The target was a bacterial acetyltransferase of the GNAT family.

Target sequence: MITYRSEKEIDLEVFVDLYRRSTLGERRPVDDLSTMAAMLRHSDVLITAWDGDLLVGLARSLTDYAYVAYLADLAVDAAYQRRGIGRELVRLTRAALAPSCHPHPAGSPESQ

Starting minibinder sequence: MSEEEYAEQAKEIAKSYISSDDDYFIVLFPGDNNKLLKAAIFLKEDGKYVYKLYDINEEFYEEVDELQ

Co-folded model of the target and the binder:
């Protein structure tokens, strides 16, 4: 079954290998490991999808945690596409950006 | 935020991404009280990004499925 994690501490080789197995591999610098490492390091939200120990999908987002989140990469292993993994990755990205992780300006009910 | 305000932000984002090579990208916007109820999907057409705004509901997720 497909399981999902919210994490940024994944092996660079595992991260890059997913891009190579997805359609994004043609549009990302998968042979430039320093750039790929920077992409991973500077990701604000990373949601990953796993089939056992195999990484099969990820959603990588950049956000200001206030106004907007940019889903920079939505990568799904080509053999795993059209199974709802992409939509679940986006749903979990939205959940990770929910107000509980972002201080509400004025009027927040969760005041300390 | 009003629909008009979301549209103005989407236009600015589309201009900012004109040099990107991606076929598409997705932006999530905070709604009232940061509920994240709105999204935009940007598609590259003729060297420019055009966009459509969505409530984040089944229609939006169906469109995400179509991009995969």
């Amino acid at each position: 079954m497909i399981t999902y994690r919210s994490e940024k501490e994944i092996d660079l080789e595992v991260f890059v290998d997913l891009y190579r197995r997805s359609t994004l591999g043609e549009r990302r610098p998968v042979d430039d490991l320093s750039t790929m490492a920077a992409m991973l390091r500077h990701s604000d939200v990373l949601i990953t999808a796993w089939d056992g120990d195999l990484l099969v999908g990820l959603a990588r987002s950049l956000t200001d945690y206030a106004y907007v989140a940019y889903l920079a990469d939505l990568a799904v292993d080509a053999a795993y596409q059209r199974r709802g993994i992409g939509r679940e990755l986006v749903r979990l990205t939205r959940a990770a950006l929910a107000p509980s992780c972002h201080p509400h300006p004025a009027g927040s009910p969760e005041s300390q | 935020m009003s629909e008009e305000e979301y549209a103005e932000q989407a236009k600015e984002i589309a201009k900012s991404y004109i040099s990107s090579d991606d076929d598409y990208f997705i932006v999530l916007f905070p709604g009232d009280n940061n509920k994240l109820l709105k999204a935009a999907i940007f598609l590259k057409e003729d060297g420019k990004y055009v966009y459509k705004l969505y409530d984040i509901n089944e229609e939006f997720y169906e469109e995400v499925d179509e991009l995969q």

All structures were computed, and every binding outcome came from a predicted rating of the interface, not a measurement.

## Round 1

The binder replacements I26Y and D65E had a strongly negative predicted effect. In the starting design, which served as the parent, Ile26 lay in the first strand, packing on target Leu71 and sharing a backbone hydrogen bond with it. Asp65, in the second helix, formed a salt bridge with target Arg87. The variant could not be placed reliably. Tyrosine may have crowded the paired strands, but the two replacements could not be separated.

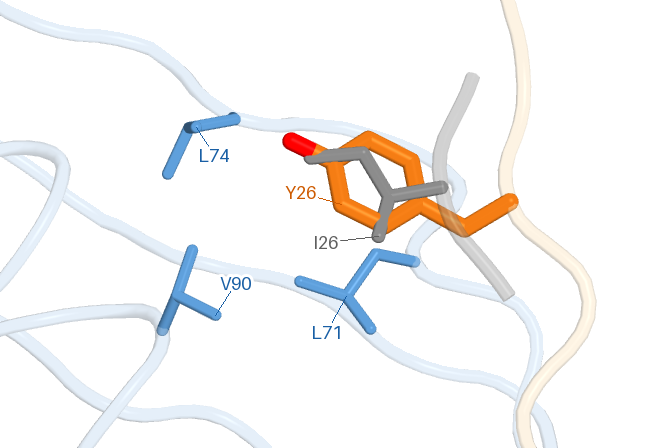
I26Y overlaid on the parent's pose near target Leu71, Leu74 and Val90, with the old side chain gray, the new one orange and target residues blue. Only one of the repeated predictions is pictured each time, with dashes for its possible hydrogen bonds; the description keeps to bonds found in a majority of the models.

## Round 2

With F29L, Y61D and V64Q, the design was predicted to bind far worse. Binder Phe29 had rested on target Val68, while in the second helix Tyr61 had covered target Arg87, Val90 and Arg91, and Val64 had touched Arg87. No dependable complex emerged. Shrinking two aromatic residues and making a valine polar plausibly removed too much hydrophobic surface.

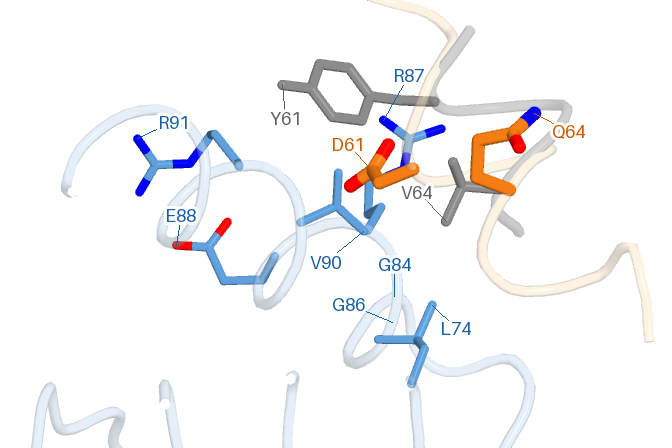
Y61D and V64Q superimposed on the parent's pose, with target Arg87, Val90 and Arg91.

## Round 3

Predicted binding was sharply reduced by P30K with V64Q. Binder Pro30, in the loop after the first strand, had packed against target Tyr67 and Val68, a nonpolar patch probably ill suited to a charged lysine. The binding mode became uncertain, and the second change, at Val64, could equally have been responsible.

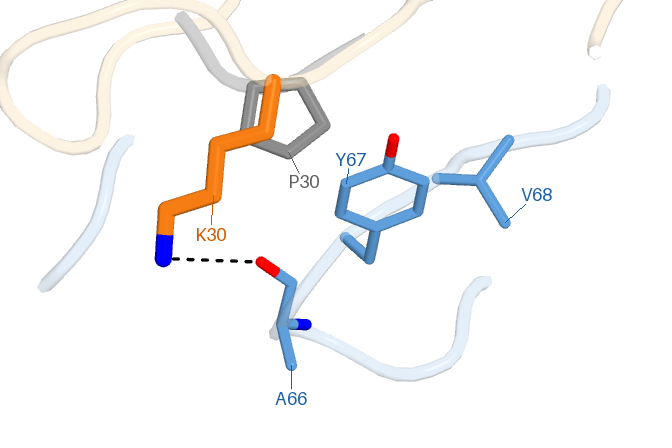
P30K beside target Ala66, Tyr67 and Val68.

## Round 4

The combination of I56E, F60N and E62D was far inferior by the score. Binder Ile56, in a loop, had leaned on target Arg94, and Phe60 on target Val90, whereas Glu62 only grazed target Arg87. The model found no convincing arrangement. Although glutamate can pair with arginine, the result suggested that an added charge did not make up for two lost hydrophobic side chains.

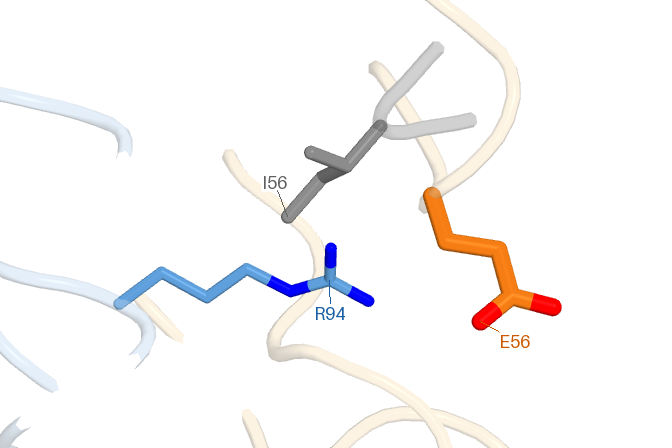
I56E laid onto the parent's pose next to target Arg94.

## Round 5

Y24D and Q68E together were predicted to bind much worse. Binder Tyr24 had only brushed target Leu74, and the C-terminal Gln68 had packed against target Leu74 and Gly86. The variant's position was unresolved. Two new carboxylates near a leucine may have been costly to shield from water, or losing the tyrosine may have disturbed the binder's own fold.

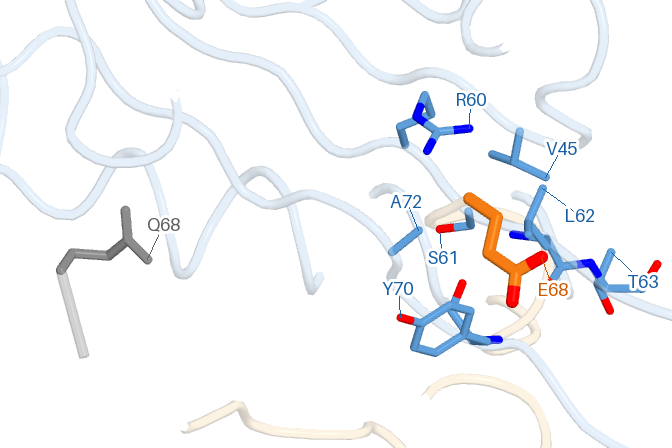
Q68E overlaid on the parent's pose, with target residues including Thr63, Tyr70 and Ala72.

## Round 6

For D21E, D22N and F29R, the predicted effect was strongly negative. In the loop before the first strand, binder Asp21 had scarcely reached target Arg27, but Asp22 had formed a salt bridge with target Arg28. Asparagine removed that negative charge, and arginine replaced the ring that had lain on target Val68. Either change could explain why no trustworthy complex was obtained.

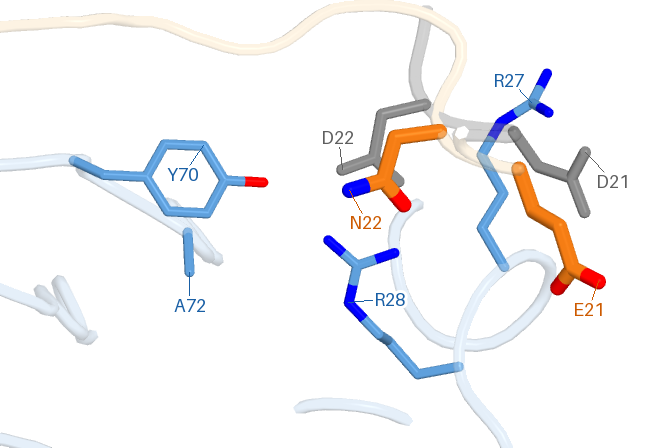
D22N and D21E superimposed on the parent's pose near target Arg27 and Arg28.

## Round 7

Y61E with E62W left predicted binding greatly reduced. Binder Glu62 had been peripheral, so the likelier cause was the loss of Tyr61 from target Arg87, Val90 and Arg91. The new contacts could not be established. As in round 2, an acid at position 61 offered charge complementarity but lacked a ring to cover the valine and the arginines' aliphatic stems.

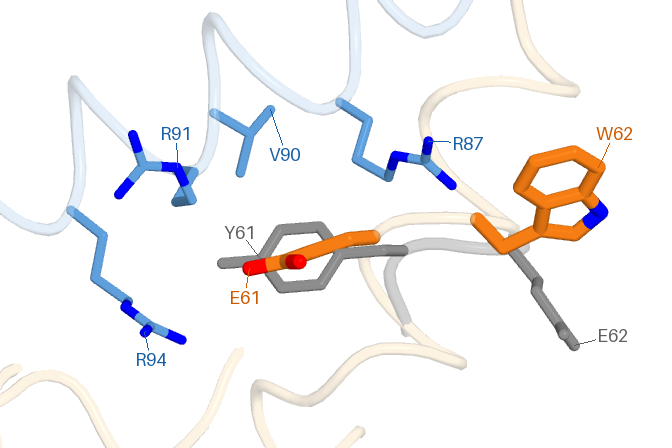
Y61E and E62W with target Arg87, Val90, Arg91 and Arg94.

## Round 8

The variant carrying L28F and Y61R was predicted to bind far worse. Binder Leu28 had made a backbone hydrogen bond to target Ala69 and packed on target Leu71 and Arg94. Again there was no reliable placement. Phenylalanine may have fitted that space poorly, while arginine at position 61 would have faced two target arginines of like charge.

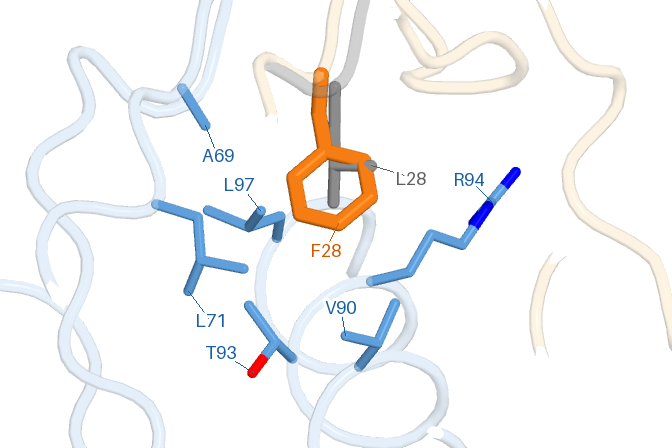
L28F among target Ala69, Leu71, Val90, Thr93, Arg94 and Leu97.

## Round 9

S19H and P30F greatly improved predicted binding, and this variant became the parent. Binder position 19 made no lasting target contact before or after. Where Pro30 had touched only target Tyr67 and Val68, Phe30 also reached target Tyr65, Ala66 and Leu97, and formed a backbone hydrogen bond with Tyr67.

Phenylalanine supplies both a large nonpolar surface and the backbone NH that proline lacks, so it probably extended the strand pairing and drove the gain, although it was not tested alone. The improvement came despite binder Met1 leaving target Tyr67 and binder Glu66 losing its salt bridge to target Arg82.

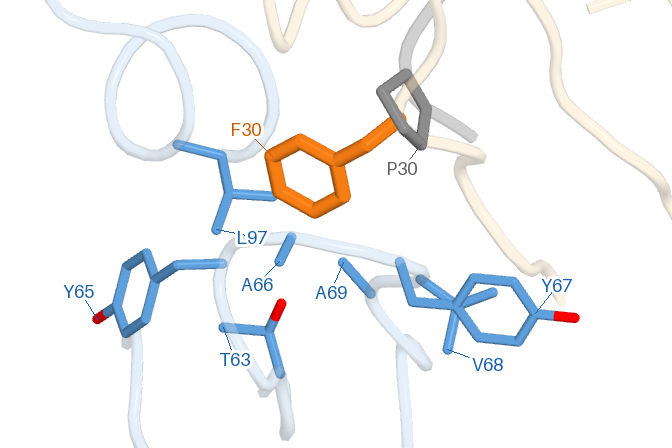
P30F with target Tyr65, Ala66, Tyr67, Val68 and Leu97.

## Round 10

D23P with L53I was inferior to the new parent by the score. Binder Asp23 had formed a salt bridge with target Arg27, whereas proline only packed against it. Position 53, in the third strand, stayed clear of the target. The lost charge pair was one possible cause, and altered packing within the binder another.

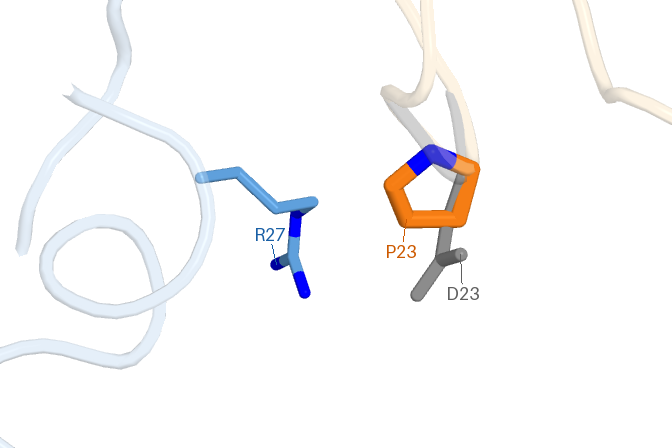
D23P next to target Arg27.

## Round 11

The predicted effect of L28Y and N34F was strongly negative. Binder Tyr28 kept the backbone bond to target Ala69 and the packing on Arg94, gained packing on Ala69 and Leu97, and hydrogen-bonded to the backbone of target Val90, but lost target Leu71. Binder Phe34 settled on target Ala66, which Asn34 had only skimmed, and binder Gln68 lost target Leu74. Together with round 8, this suggested that a ring at position 28 fitted less well than leucine, even when it made new contacts.

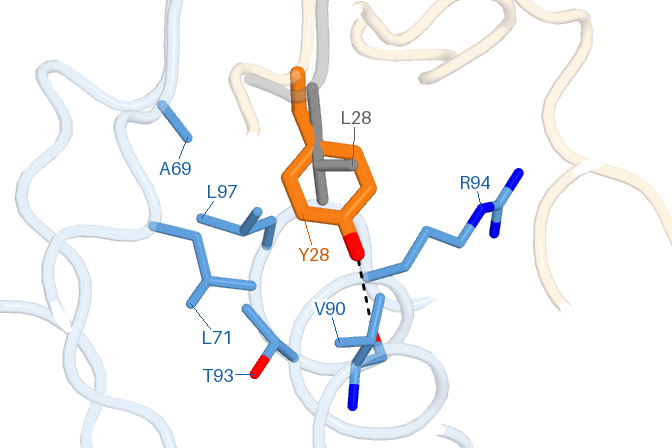
L28Y surrounded by target Ala69, Leu71, Val90, Arg94 and Leu97.

## Round 12

Y17V, I26F and L37Q gave a design predicted to bind much worse. Tyr17, in the binder's first helix, had packed on target Tyr70, and valine lost that contact. Binder Phe26 retained both interactions with target Leu71 and added Leu74, while position 37 remained marginal to target Arg94. Binder Met1 and Asp21 gained contacts with target Tyr67 and Arg27, respectively. The missing tyrosine was a plausible cause, as was excess bulk at position 26, echoing round 1.

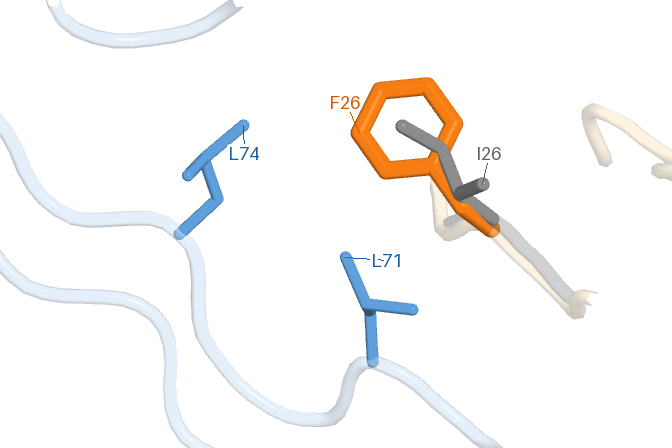
I26F beside target Leu71 and Leu74.

## Round 13

Predicted binding improved with D23P, L37E and D65E, and all three were carried forward. Binder Glu65 exchanged aspartate's salt bridge with target Arg87 for hydrogen bonds to the backbone of target Arg82, Arg83, Gly84, Gly86 and Arg87, and packed on Gly84 and Arg87. The extra methylene apparently let the carboxylate reach the start of a target helix, where exposed NH groups suit an anion.

Binder Pro23 again packed on target Arg27, which now formed a salt bridge with binder Asp22. Binder Val27 gained target Tyr70, and Glu37 hardly met target Arg94. Glu65 offered the clearest explanation, though it was not isolated. Both D65E and D23P had appeared in poorer variants, so those losses may have reflected their partners or the earlier background.

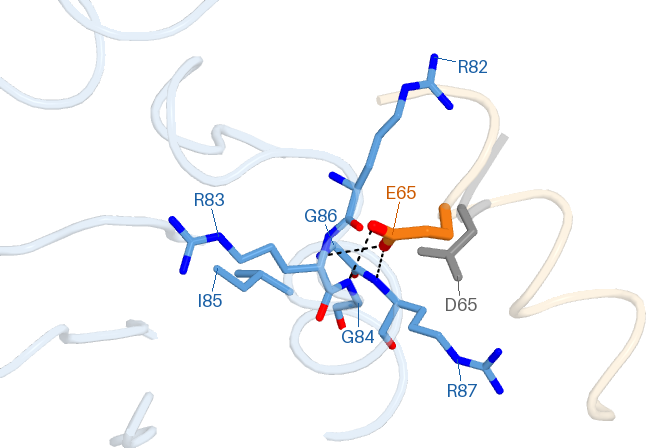
D65E with the target segment from Arg82 to Arg87.

## Round 14

With S20P and N34G, the design was predicted to bind worse. Binder position 20 made no stable target contact in either form. Asn34 had lightly touched target Tyr65 and Pro99, and glycine kept only the latter. Binder Val27 also lost target Tyr70. These small differences did not clearly explain the decline, although proline and glycine can both alter loop conformation.

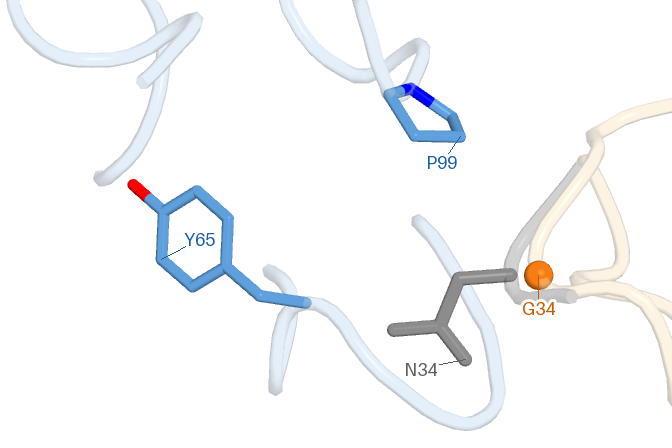
N34G near target Tyr65 and Pro99.

## Round 15

I18A with Q68V was superior by the score and became the parent. Binder position 18 lay away from the interface throughout. At the binder's C-terminus, valine kept glutamine's packing on target Leu74 and Gly86, added target Val76, and made a backbone hydrogen bond to target Gln81. A compact hydrophobic residue probably suited this nonpolar patch, consistent with the poor showing of the glutamate variant in round 5, though an indirect contribution from Ala18 remained possible.

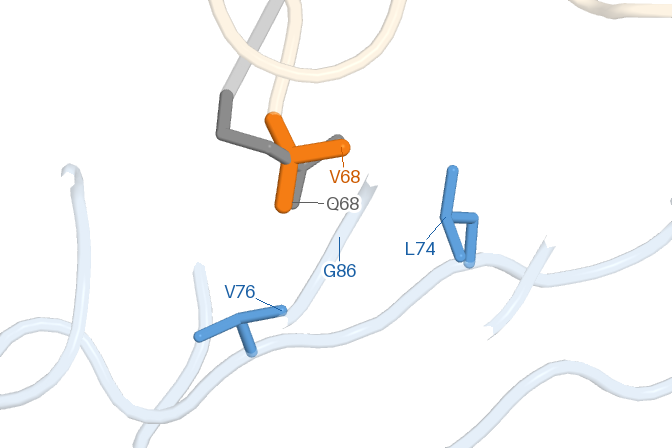
Q68V against target Leu74, Val76 and Gly86.

## Round 16

D21W and V64L had a large negative predicted effect. Binder Trp21, like aspartate, made only glancing contact with target Arg27. Binder Val64 had packed on target Val90 in this parent, and leucine reached Arg87 as well, but neighbouring Glu65 lost its hydrogen bond to the backbone of target Arg82. The larger residue may have shifted the binder's helix, or an exposed tryptophan may have been unfavorable.

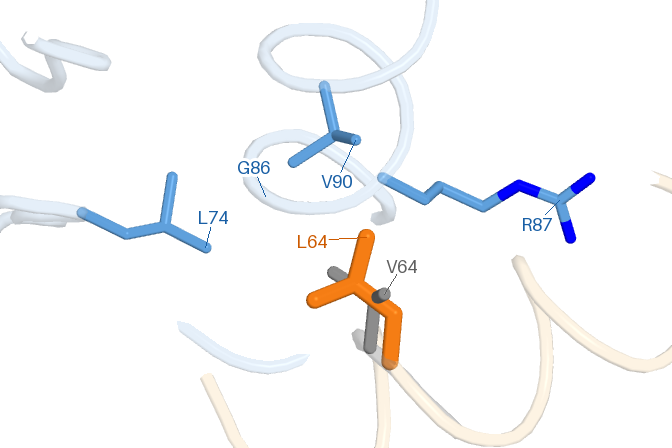
V64L with target Leu74, Gly86, Arg87 and Val90.

## Round 17

Q9I with I13V left predicted binding essentially unchanged, and the parent was retained. In the binder's first helix, isoleucine packed on target Tyr67 as Gln9 had. Val13 lost the faint contact of Ile13 with target Val68, and binder Leu36 stopped packing on target Arg94. These changes appeared to matter little in combination.

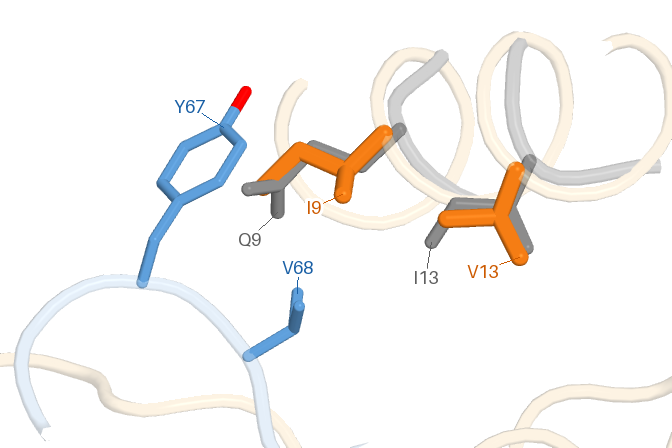
Q9I and I13V near target Tyr67 and Val68.

## Round 18

The design with Q9I and N34G was predicted to bind about as well as the parent, which was kept. Binder Ile9 again lay on target Tyr67, and Leu36 again lost its packing on target Arg94. Binder Gly34 gave up slight contacts with target Tyr65 and Ala66 but still grazed Pro99. This tolerance of glycine pointed toward S20P as the problem in round 14, although the parents differed.

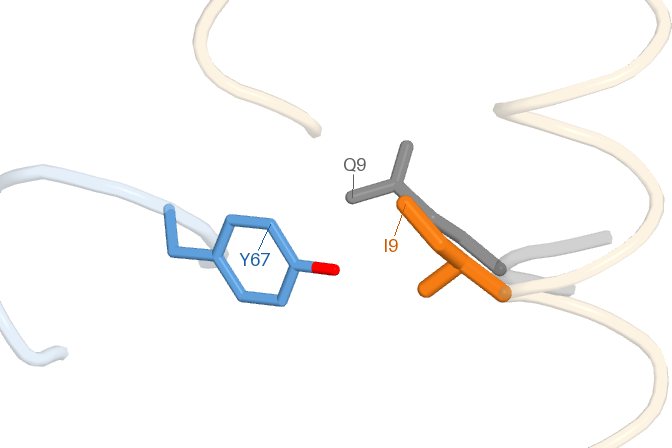
Q9I beside target Tyr67.

## The resulting design

The best design was that of round 15, carrying I18A, S19H, D23P, P30F, L37E, D65E and Q68V. It was predicted to bind far better than the starting design, and its interface was modelled with confidence.

Final sequence: MSEEEYAEQAKEIAKSYAHSDDPYFIVLFFGDNNKLEKAAIFLKEDGKYVYKLYDINEEFYEEVEELV

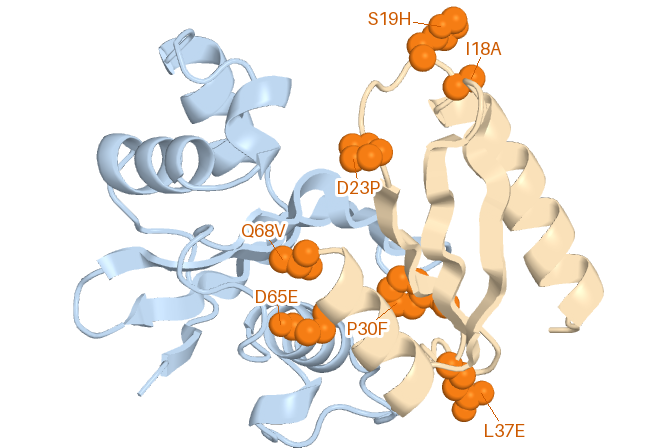
The whole final complex, with the target pale blue, the binder pale orange and side chains that differ from the start as orange spheres.

## What the predictions favored

The predictions favored a binder strand paired with target Tyr67, Ala69 and Leu71 through the backbones of positions 30, 28 and 26. The best side chains tried were aliphatic at 26 and 28 and phenylalanine at 30. Binder Tyr17, Phe25 and Val27 covered target Tyr70, Phe29 covered target Val68, and Asp22 paired with target Arg28.

Along the target helix bearing Arg87, Val90 and Arg94, the preferred binder had hydrophobic Ile56, aromatic Phe60 and Tyr61, and a small Val64, with Glu58 pairing with Arg87. Glutamate at binder position 65 suited the backbone NH groups at that helix's start, and valine at 68 suited target Leu74 and Val76. Binder positions 9, 13 and 34 tolerated some change.

Because every variant combined replacements, the cautions remained inferences. The predictions disfavored rings at binder positions 26 and 28, a charge of either sign at 61, polar or larger residues at 64, and trading hydrophobic contacts for charges simply because target arginines lay nearby.